# Worked mutants of a nanobody against a putative HNH endonuclease

The target is a putative HNH endonuclease from Limdunavirus, possibly one domain of it.

Target sequence: MIIQDFPNYSIFKDGTVVNNISGKQLKPSEDRYGYKFVGLYKNKRRFYFRVHRLLAIHFINNPQNLSYVNHKDEDKSNNSVDNLEWCTPSYNVNYGTRNIRMAQTQGHSIKAFKNGIFVGSFYSERKCARELNIDPSHVSKAVRGLQKTAGGYTFEYDI

Starting nanobody, the binder: QVQLVESGGGLVQAGDSLRLSCAASGRTSDLTAMAWFRQAPGKEREFVAAILVFFGSTYYADSVRGRFTISKDNAKNTVNLRMNSLKSEDTAIYYCAANSSRYSFNAIDPSEYNYWGQGTQVTVSS

Every structure and ranking here is computed by a prediction model; no assay has measured binding. Residues are numbered sequentially along each chain.

## 1. Phe55Tyr, Tyr59Met, Arg102His

The first mutant changes the starting design, which is the running best. Two substitutions are in CDR2: Phe55Tyr adds a hydroxyl, and Tyr59Met trades a ring for a flexible chain. Arg102His shortens a basic side chain in CDR3. How does it rank?

Result: The mutant ranks far worse, and the starting design stays. There, Phe55 sits among target residues Ile3, Phe6, Phe49, Leu54 and Ile57, Tyr59 hydrogen-bonds to Arg53, and Arg102 bonds to the backbone of Arg46. The mutant's pose is too uncertain to show what replaces these contacts. A polar hydroxyl in Phe55's greasy surroundings may hurt, but the three substitutions cannot be separated.

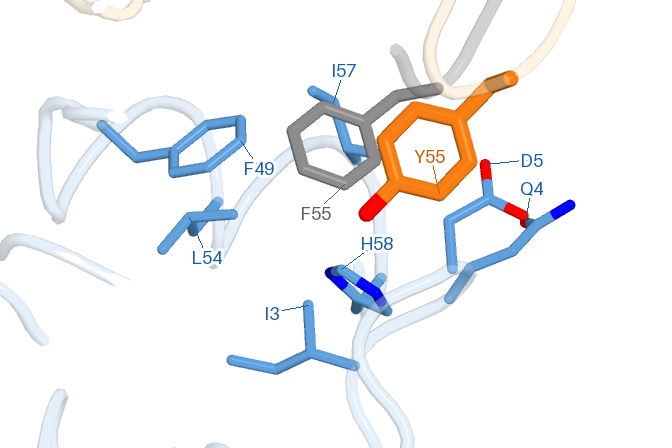
Close-up of Phe55Tyr, with the old side chain gray, the new one orange and target residues including Ile3, Phe49 and Leu54 blue. Here and below, any dashes link polar atoms that lie close in one sampled model; the discussion ignores those that don't recur across predictions.

## 2. Ser57Gln, Ser104Leu, Asp109Arg

Ser57Gln lengthens a polar side chain in CDR2. In CDR3, Ser104Leu brings in a hydrophobic one and Asp109Arg reverses a charge. Does the combination help?

Result: It ranks better, so all three substitutions are carried forward. Gln57 now rests against target Ile57, which Ser57 only grazed, perhaps because it is longer. Leu104 makes just slight contact with Tyr48, and residue 109 has no steady contact before or after. The whole pose moves: Phe54 gains Lys42, Phe55 gains His58, and the backbone of Thr58 bonds to Asn65. No single substitution can claim the gain.

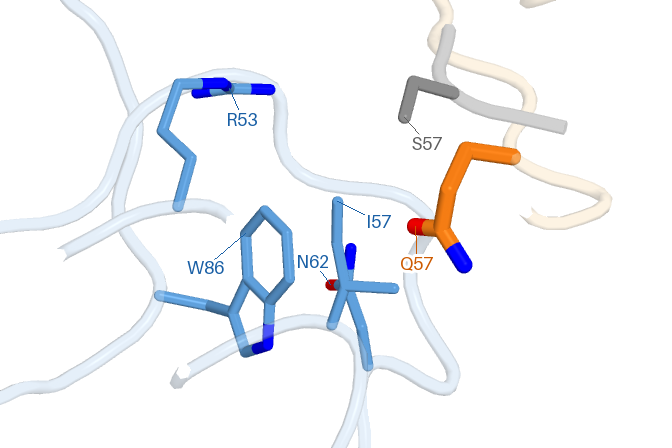
Close-up of Ser57Gln, with target residues Arg53, Ile57, Asn62 and Trp86.

## 3. Leu104Val

This mutant trims the new CDR3 leucine to valine, which is still hydrophobic but smaller. Is the trim tolerated?

Result: No, it ranks worse, and Leu104 stays. The local contacts do not explain this, since Val104 gains backbone pairing with target Tyr48 and contact with Phe49. Elsewhere, Thr58 loses its backbone bond to Asn65, and binder Arg109 comes close to target Arg32. That meeting of like charges may be part of the cost.

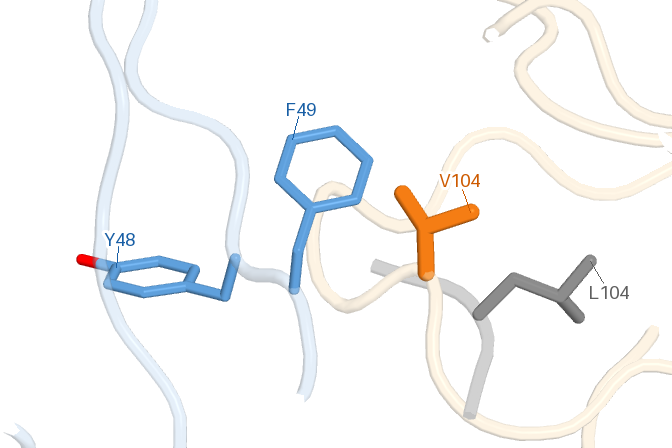
Close-up of Leu104Val, with target residues Tyr48 and Phe49.

## 4. Ala33Gly, Leu104Pro, Asn106Ser

Ala33Gly removes a methyl group in CDR1. In CDR3, Leu104Pro introduces a rigid residue and Asn106Ser a shorter polar one. Where does this mutant rank?

Result: It ranks lower than the running best, which is kept. Pro104 actually touches more of the target, reaching Phe37, Tyr48 and Arg50, while residue 33 has no steady contact in either version. Asn106, however, had a hydrogen bond to Tyr68, and Ser106 has no steady contact. The shorter side chain may simply fail to reach, though the pose also shifts and the substitutions came together.

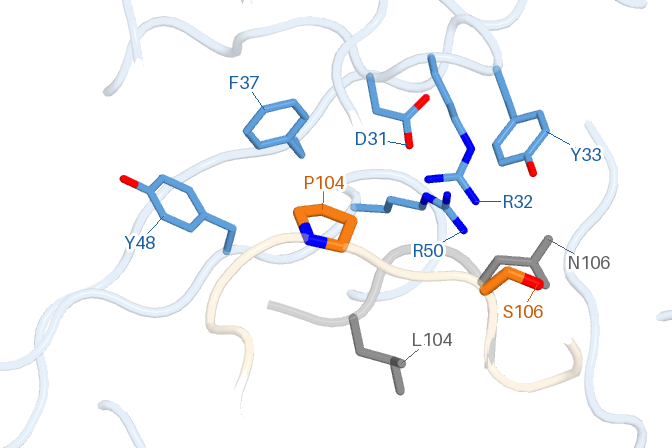
Close-up of Leu104Pro and Asn106Ser, with target residues including Phe37, Tyr48 and Arg50.

## 5. Val53Lys

Here a hydrophobic CDR2 residue becomes a positively charged one. Does the charge matter?

Result: Hardly. The substitution is predicted to be tolerated, ranking about level with the running best, which is not replaced. Both Val53 and Lys53 only graze target Asp5, and no salt bridge appears despite the opposite charges. With so little contact at this position, the side chain probably has little influence.

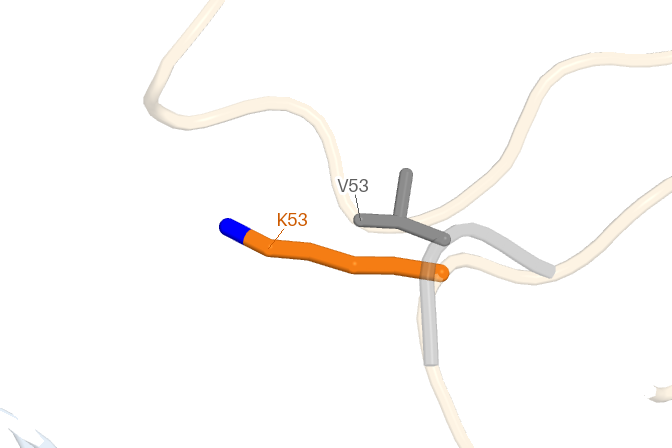
Close-up of Val53Lys, with no target residue near enough to be drawn.

## 6. Ser29His, Asp30Asn, Leu104Met

Two neighbors in CDR1 change: Ser29His adds a ring, and Asp30Asn removes a negative charge. Leu104Met puts a more flexible hydrophobic chain in CDR3. What is the net effect?

Result: The mutant is expected to reduce affinity; it ranks worse and is dropped. Asp30 had a salt bridge with target Arg45, whereas Asn30 keeps only a hydrogen bond and contact. His29 loses a slight touch on Arg45 and Phe47. Met104 gains Phe37, Tyr48, Phe49 and Arg50, yet the total still falls. Losing the charge opposite Arg45 is a plausible cost, not an isolated one.

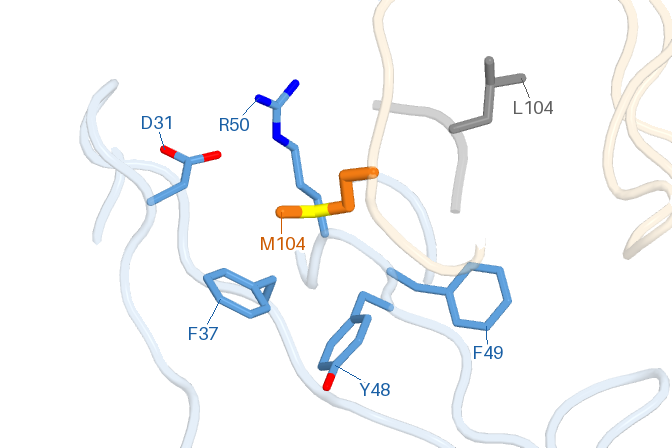
Close-up of Leu104Met, with target residues including Phe37, Tyr48, Phe49 and Arg50.

## 7. Gly56Arg, Tyr59Trp, Tyr103Phe

In CDR2, Gly56Arg adds a long charged chain and Tyr59Trp a larger ring. In CDR3, Tyr103Phe deletes a hydroxyl. Can the interface absorb all three?

Result: Apparently not: the mutant ranks far worse, and the running best stands. Tyr59 had hydrogen-bonded to target Arg53 and touched Leu66, Ser67 and Trp86. Trp59 touches only Arg53 and Ser67, without the bond, perhaps because it lacks tyrosine's hydroxyl. Phe103 keeps Tyr48, and Arg56 merely grazes Gln4, as Gly56 did. Phe105 also loses Tyr48 and Phe49, so the blame stays shared.

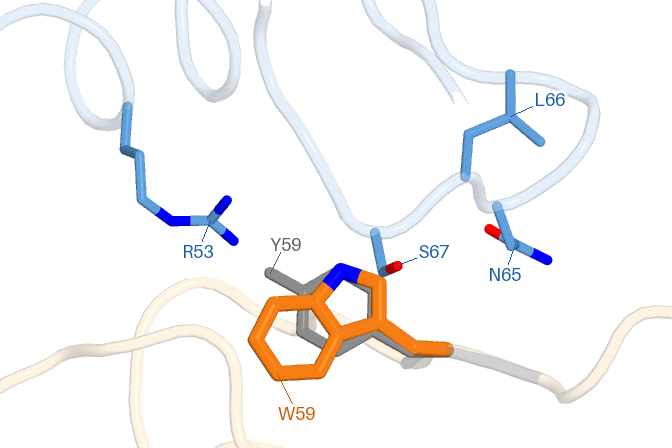
Close-up of Tyr59Trp, with target residues Arg53, Asn65, Leu66 and Ser67.

## 8. Ile108Trp

A medium-sized hydrophobic residue in CDR3 becomes a large aromatic one. Does the added surface pay off?

Result: It is predicted to be damaging, ranking worse, so Ile108 remains. Ile108 touches target Tyr68 and Pro89, while Trp108 keeps only Tyr68. New hydrogen bonds from Gln57 to Arg53 and from Asn106 to Arg50 do not rescue the mutant. The bulk of tryptophan may be too much for this spot.

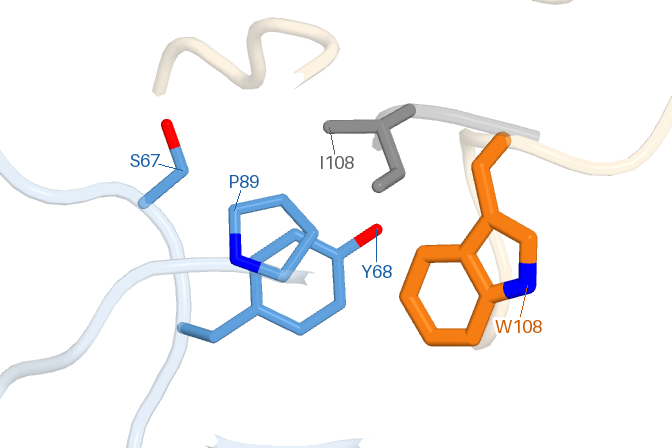
Close-up of Ile108Trp, with target residues Ser67, Tyr68 and Pro89.

## 9. Ser29Gln, Tyr59Arg, Tyr103Leu

Ser29Gln extends a CDR1 side chain, Tyr59Arg replaces a CDR2 ring with a positive charge, and Tyr103Leu removes a CDR3 ring. Better or worse?

Result: Worse, and nothing is carried forward. Arg59 lies close to target Arg53, where Tyr59 had made a hydrogen bond, so repulsion between like charges is a likely penalty. Leu103 still touches Tyr48, and Gln29 only grazes Arg45. Gln57 gains a bond to Arg53, but the pose shifts and the three effects remain mixed.

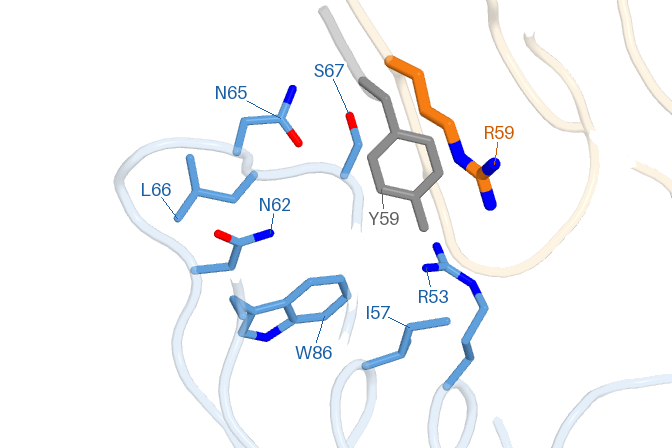
Close-up of Tyr59Arg, with target residues including Arg53, Leu66, Ser67 and Trp86.

## 10. Tyr59His, Arg102Tyr, Phe105Thr

Tyr59His puts a smaller ring in CDR2. In CDR3, Arg102Tyr swaps charge for aromaticity, and Phe105Thr swaps a ring for a small polar side chain. What happens to the ranking?

Result: It drops, and the running best is unchanged. Phe105 had touched target Phe37, Tyr48, Phe49 and Arg50, with a backbone hydrogen bond to Arg50; Thr105 has no steady contact, perhaps being too small and polar to replace the ring. His59 keeps only Ser67. Tyr102 retains Phe47 and the backbone pairing with Tyr48, and Tyr103 gains a bond to Asp31. The separate costs are unknown.

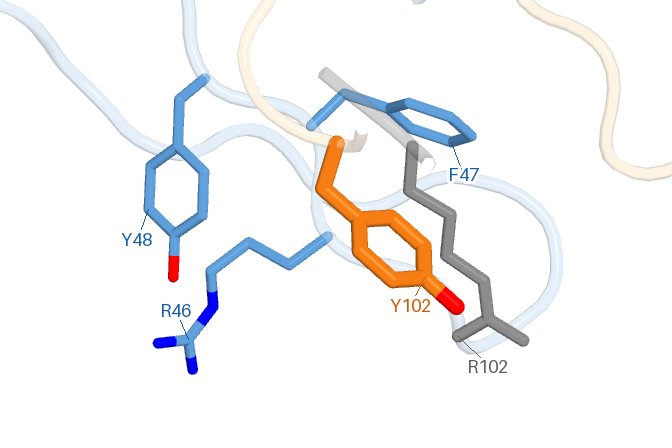
Close-up of Arg102Tyr, with target residues Arg46, Phe47 and Tyr48.

## 11. Gln57Gly

This mutant removes the whole side chain at CDR2 position 57. How much does that side chain contribute?

Result: A great deal, by this prediction: the mutant ranks far worse, and Gln57 is kept. Gly57 has no steady contact, so the touch on target Ile57 is gone. Thr58 also loses its backbone bond to Asn65, and Tyr59 loses Trp86. With no side chain to offer, glycine probably leaves this stretch poorly held.

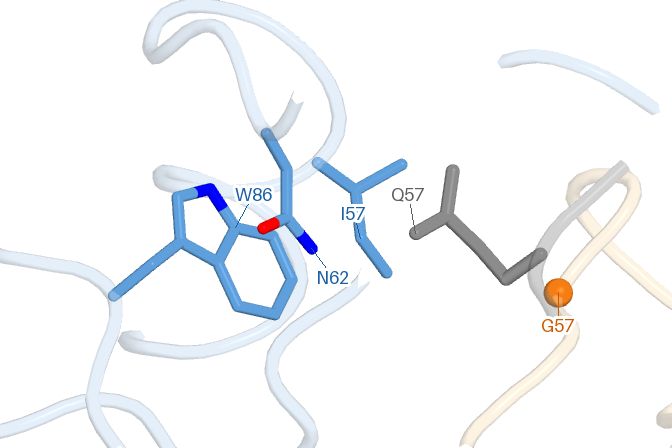
Close-up of Gln57Gly, with target residues Ile57, Asn62 and Trp86.

## 12. Ile108Val

Position 108 in CDR3 loses a single carbon and stays hydrophobic. Does so small a change register?

Result: Yes, it is predicted to be advantageous. The mutant ranks better and becomes the running best, with Val108 carried forward. Val108 keeps target Tyr68 but gives up Pro89. Nearby, Leu104 now pairs through its backbone with Tyr48 and touches Phe49. The smaller side chain may let CDR3 settle more closely.

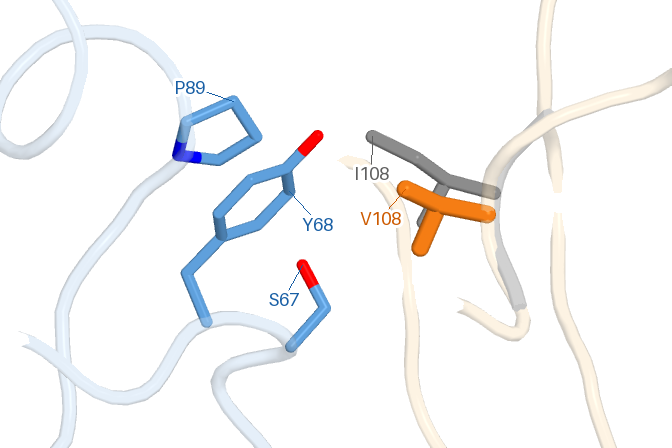
Close-up of Ile108Val, with target residues Ser67, Tyr68 and Pro89.

## 13. Asp30Trp, Asn106Thr, Val108Leu

Asp30Trp replaces a CDR1 acid with a large ring. In CDR3, Asn106Thr exchanges polar residues and Val108Leu enlarges a hydrophobic one. How does the mutant compare?

Result: It ranks far worse and is set aside. The salt bridge from Asp30 to target Arg45 disappears, and Trp30 only grazes that residue, having no charge to offer it. Thr106 and Leu108 both touch Tyr68, so the loss is not obvious there. Arg102 also loses its bond to the backbone of Arg46. The combination hides each share.

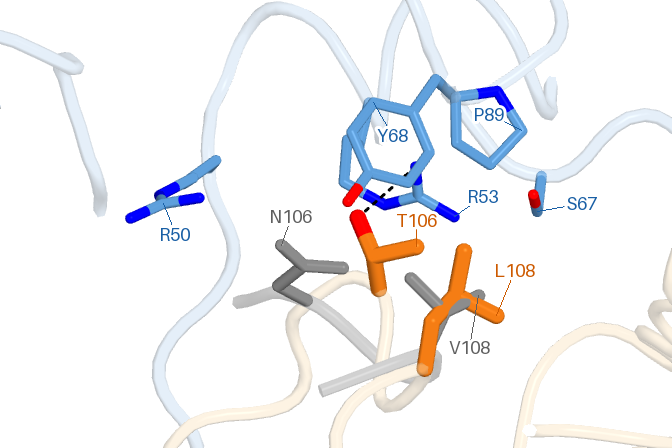
Close-up of Asn106Thr and Val108Leu, with target residues including Arg50, Tyr68 and Pro89.

## 14. Gln57Ile, Leu104Gly, Val108Ser

Gln57Ile makes a CDR2 position hydrophobic, while Leu104Gly and Val108Ser strip hydrophobic side chains from CDR3. Does the trade work?

Result: It is expected to reduce affinity strongly, ranking far worse, and the running best holds. The model settles on no dependable pose, so the new contacts cannot be read. At stake were contacts with target Ile57, Phe49 and Tyr68. Losing two hydrophobic side chains from CDR3 may contribute, but no substitution is isolated.

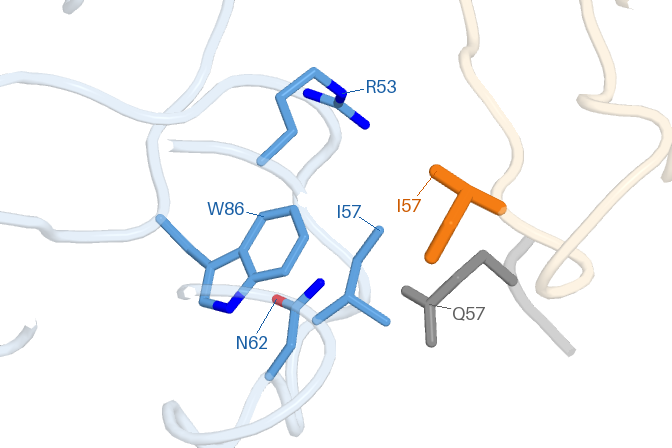
Close-up of Gln57Ile, with target residues Arg53, Ile57, Asn62 and Trp86.

## 15. Tyr59Lys, Arg102His, Arg109Ser

Tyr59Lys puts a positive charge in CDR2. In CDR3, Arg102His shortens a basic residue and Arg109Ser removes a charge. Is this mutant an improvement?

Result: No, it ranks far worse and is not adopted. Lys59 lies near target Arg53, a like charge, and loses Leu66 and Trp86, so repulsion is again a likely factor. His102 keeps its bond to the backbone of Arg46 and the pairing with Tyr48, though it gives up Phe47. Residue 109 has no steady contact either way.

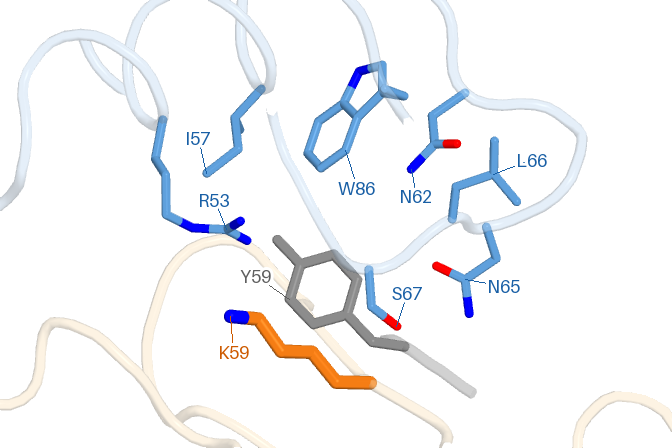
Close-up of Tyr59Lys, with target residues including Arg53, Leu66, Ser67 and Trp86.

## 16. Asp30Glu

The negative charge in CDR1 is kept, but on a side chain one carbon longer. Is charge enough?

Result: Not here: the mutant ranks worse, and Asp30 stays. Glu30 still touches target Arg45, but the salt bridge is lost. Arg102 also loses its bond to the backbone of Arg46, and Leu104 its pairing with Tyr48. The extra length may place the charge less well.

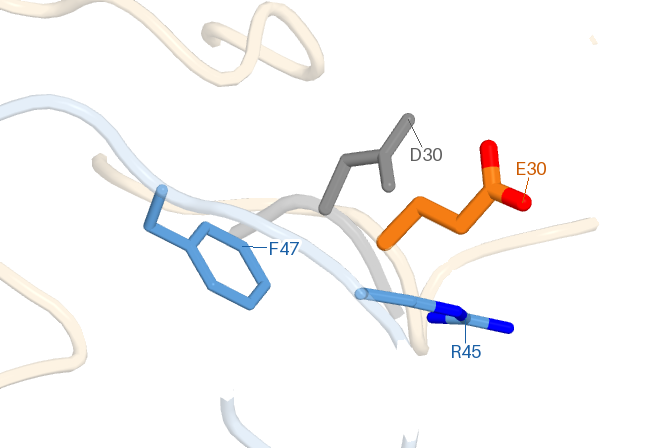
Close-up of Asp30Glu, with target residues Arg45 and Phe47.

## The overall best

The best design carries Ser57Gln, Ser104Leu, Ile108Val and Asp109Arg, and is predicted to rank far better than the start.

Final nanobody: QVQLVESGGGLVQAGDSLRLSCAASGRTSDLTAMAWFRQAPGKEREFVAAILVFFGQTYYADSVRGRFTISKDNAKNTVNLRMNSLKSEDTAIYYCAANSSRYLFNAVRPSEYNYWGQGTQVTVSS

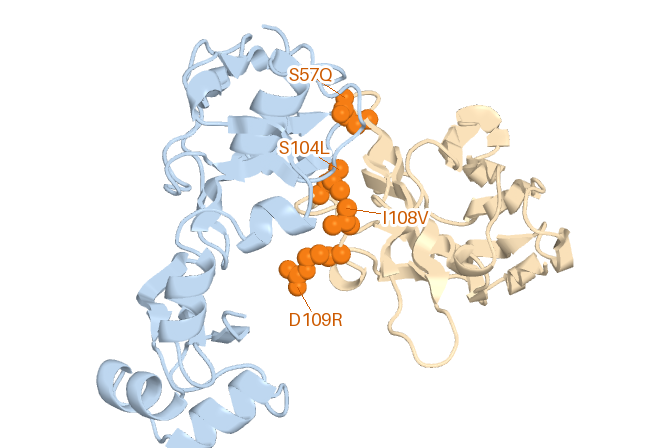
The whole final complex, target pale blue and binder pale orange, with the side chains that differ from the start as orange spheres.

## What this target wants from a binder

The predictions favor an acid of aspartate's length at position 30, facing target Arg45. Glu30 alone ranks worse, and the mutants with Asn30 or Trp30 also fall, though in company.

In CDR2, Phe54 and Phe55 supply aromatic surface to a largely hydrophobic patch that includes Phe6 and Phe49. Phe54 is never varied, and Phe55 only within a failed combination. Position 57 favors a side chain that reaches Ile57: glycine there is clearly costly. Tyr59 suits Arg53, Leu66, Ser67 and Trp86. Every mutant that replaces it ranks worse, always alongside other changes, and positive charges near Arg53 look especially unwise.

In CDR3, Arg102 reaches the backbone of Arg46, and Phe105 brings an aromatic ring to Phe37, Tyr48, Phe49 and Arg50; both were tested only in combinations. Leucine is favored over valine at 104, for reasons the contacts leave unclear. Position 108 favors a compact hydrophobic side chain against Tyr68: valine ranks above isoleucine, and tryptophan below it. Position 53 matters little, at least between valine and lysine.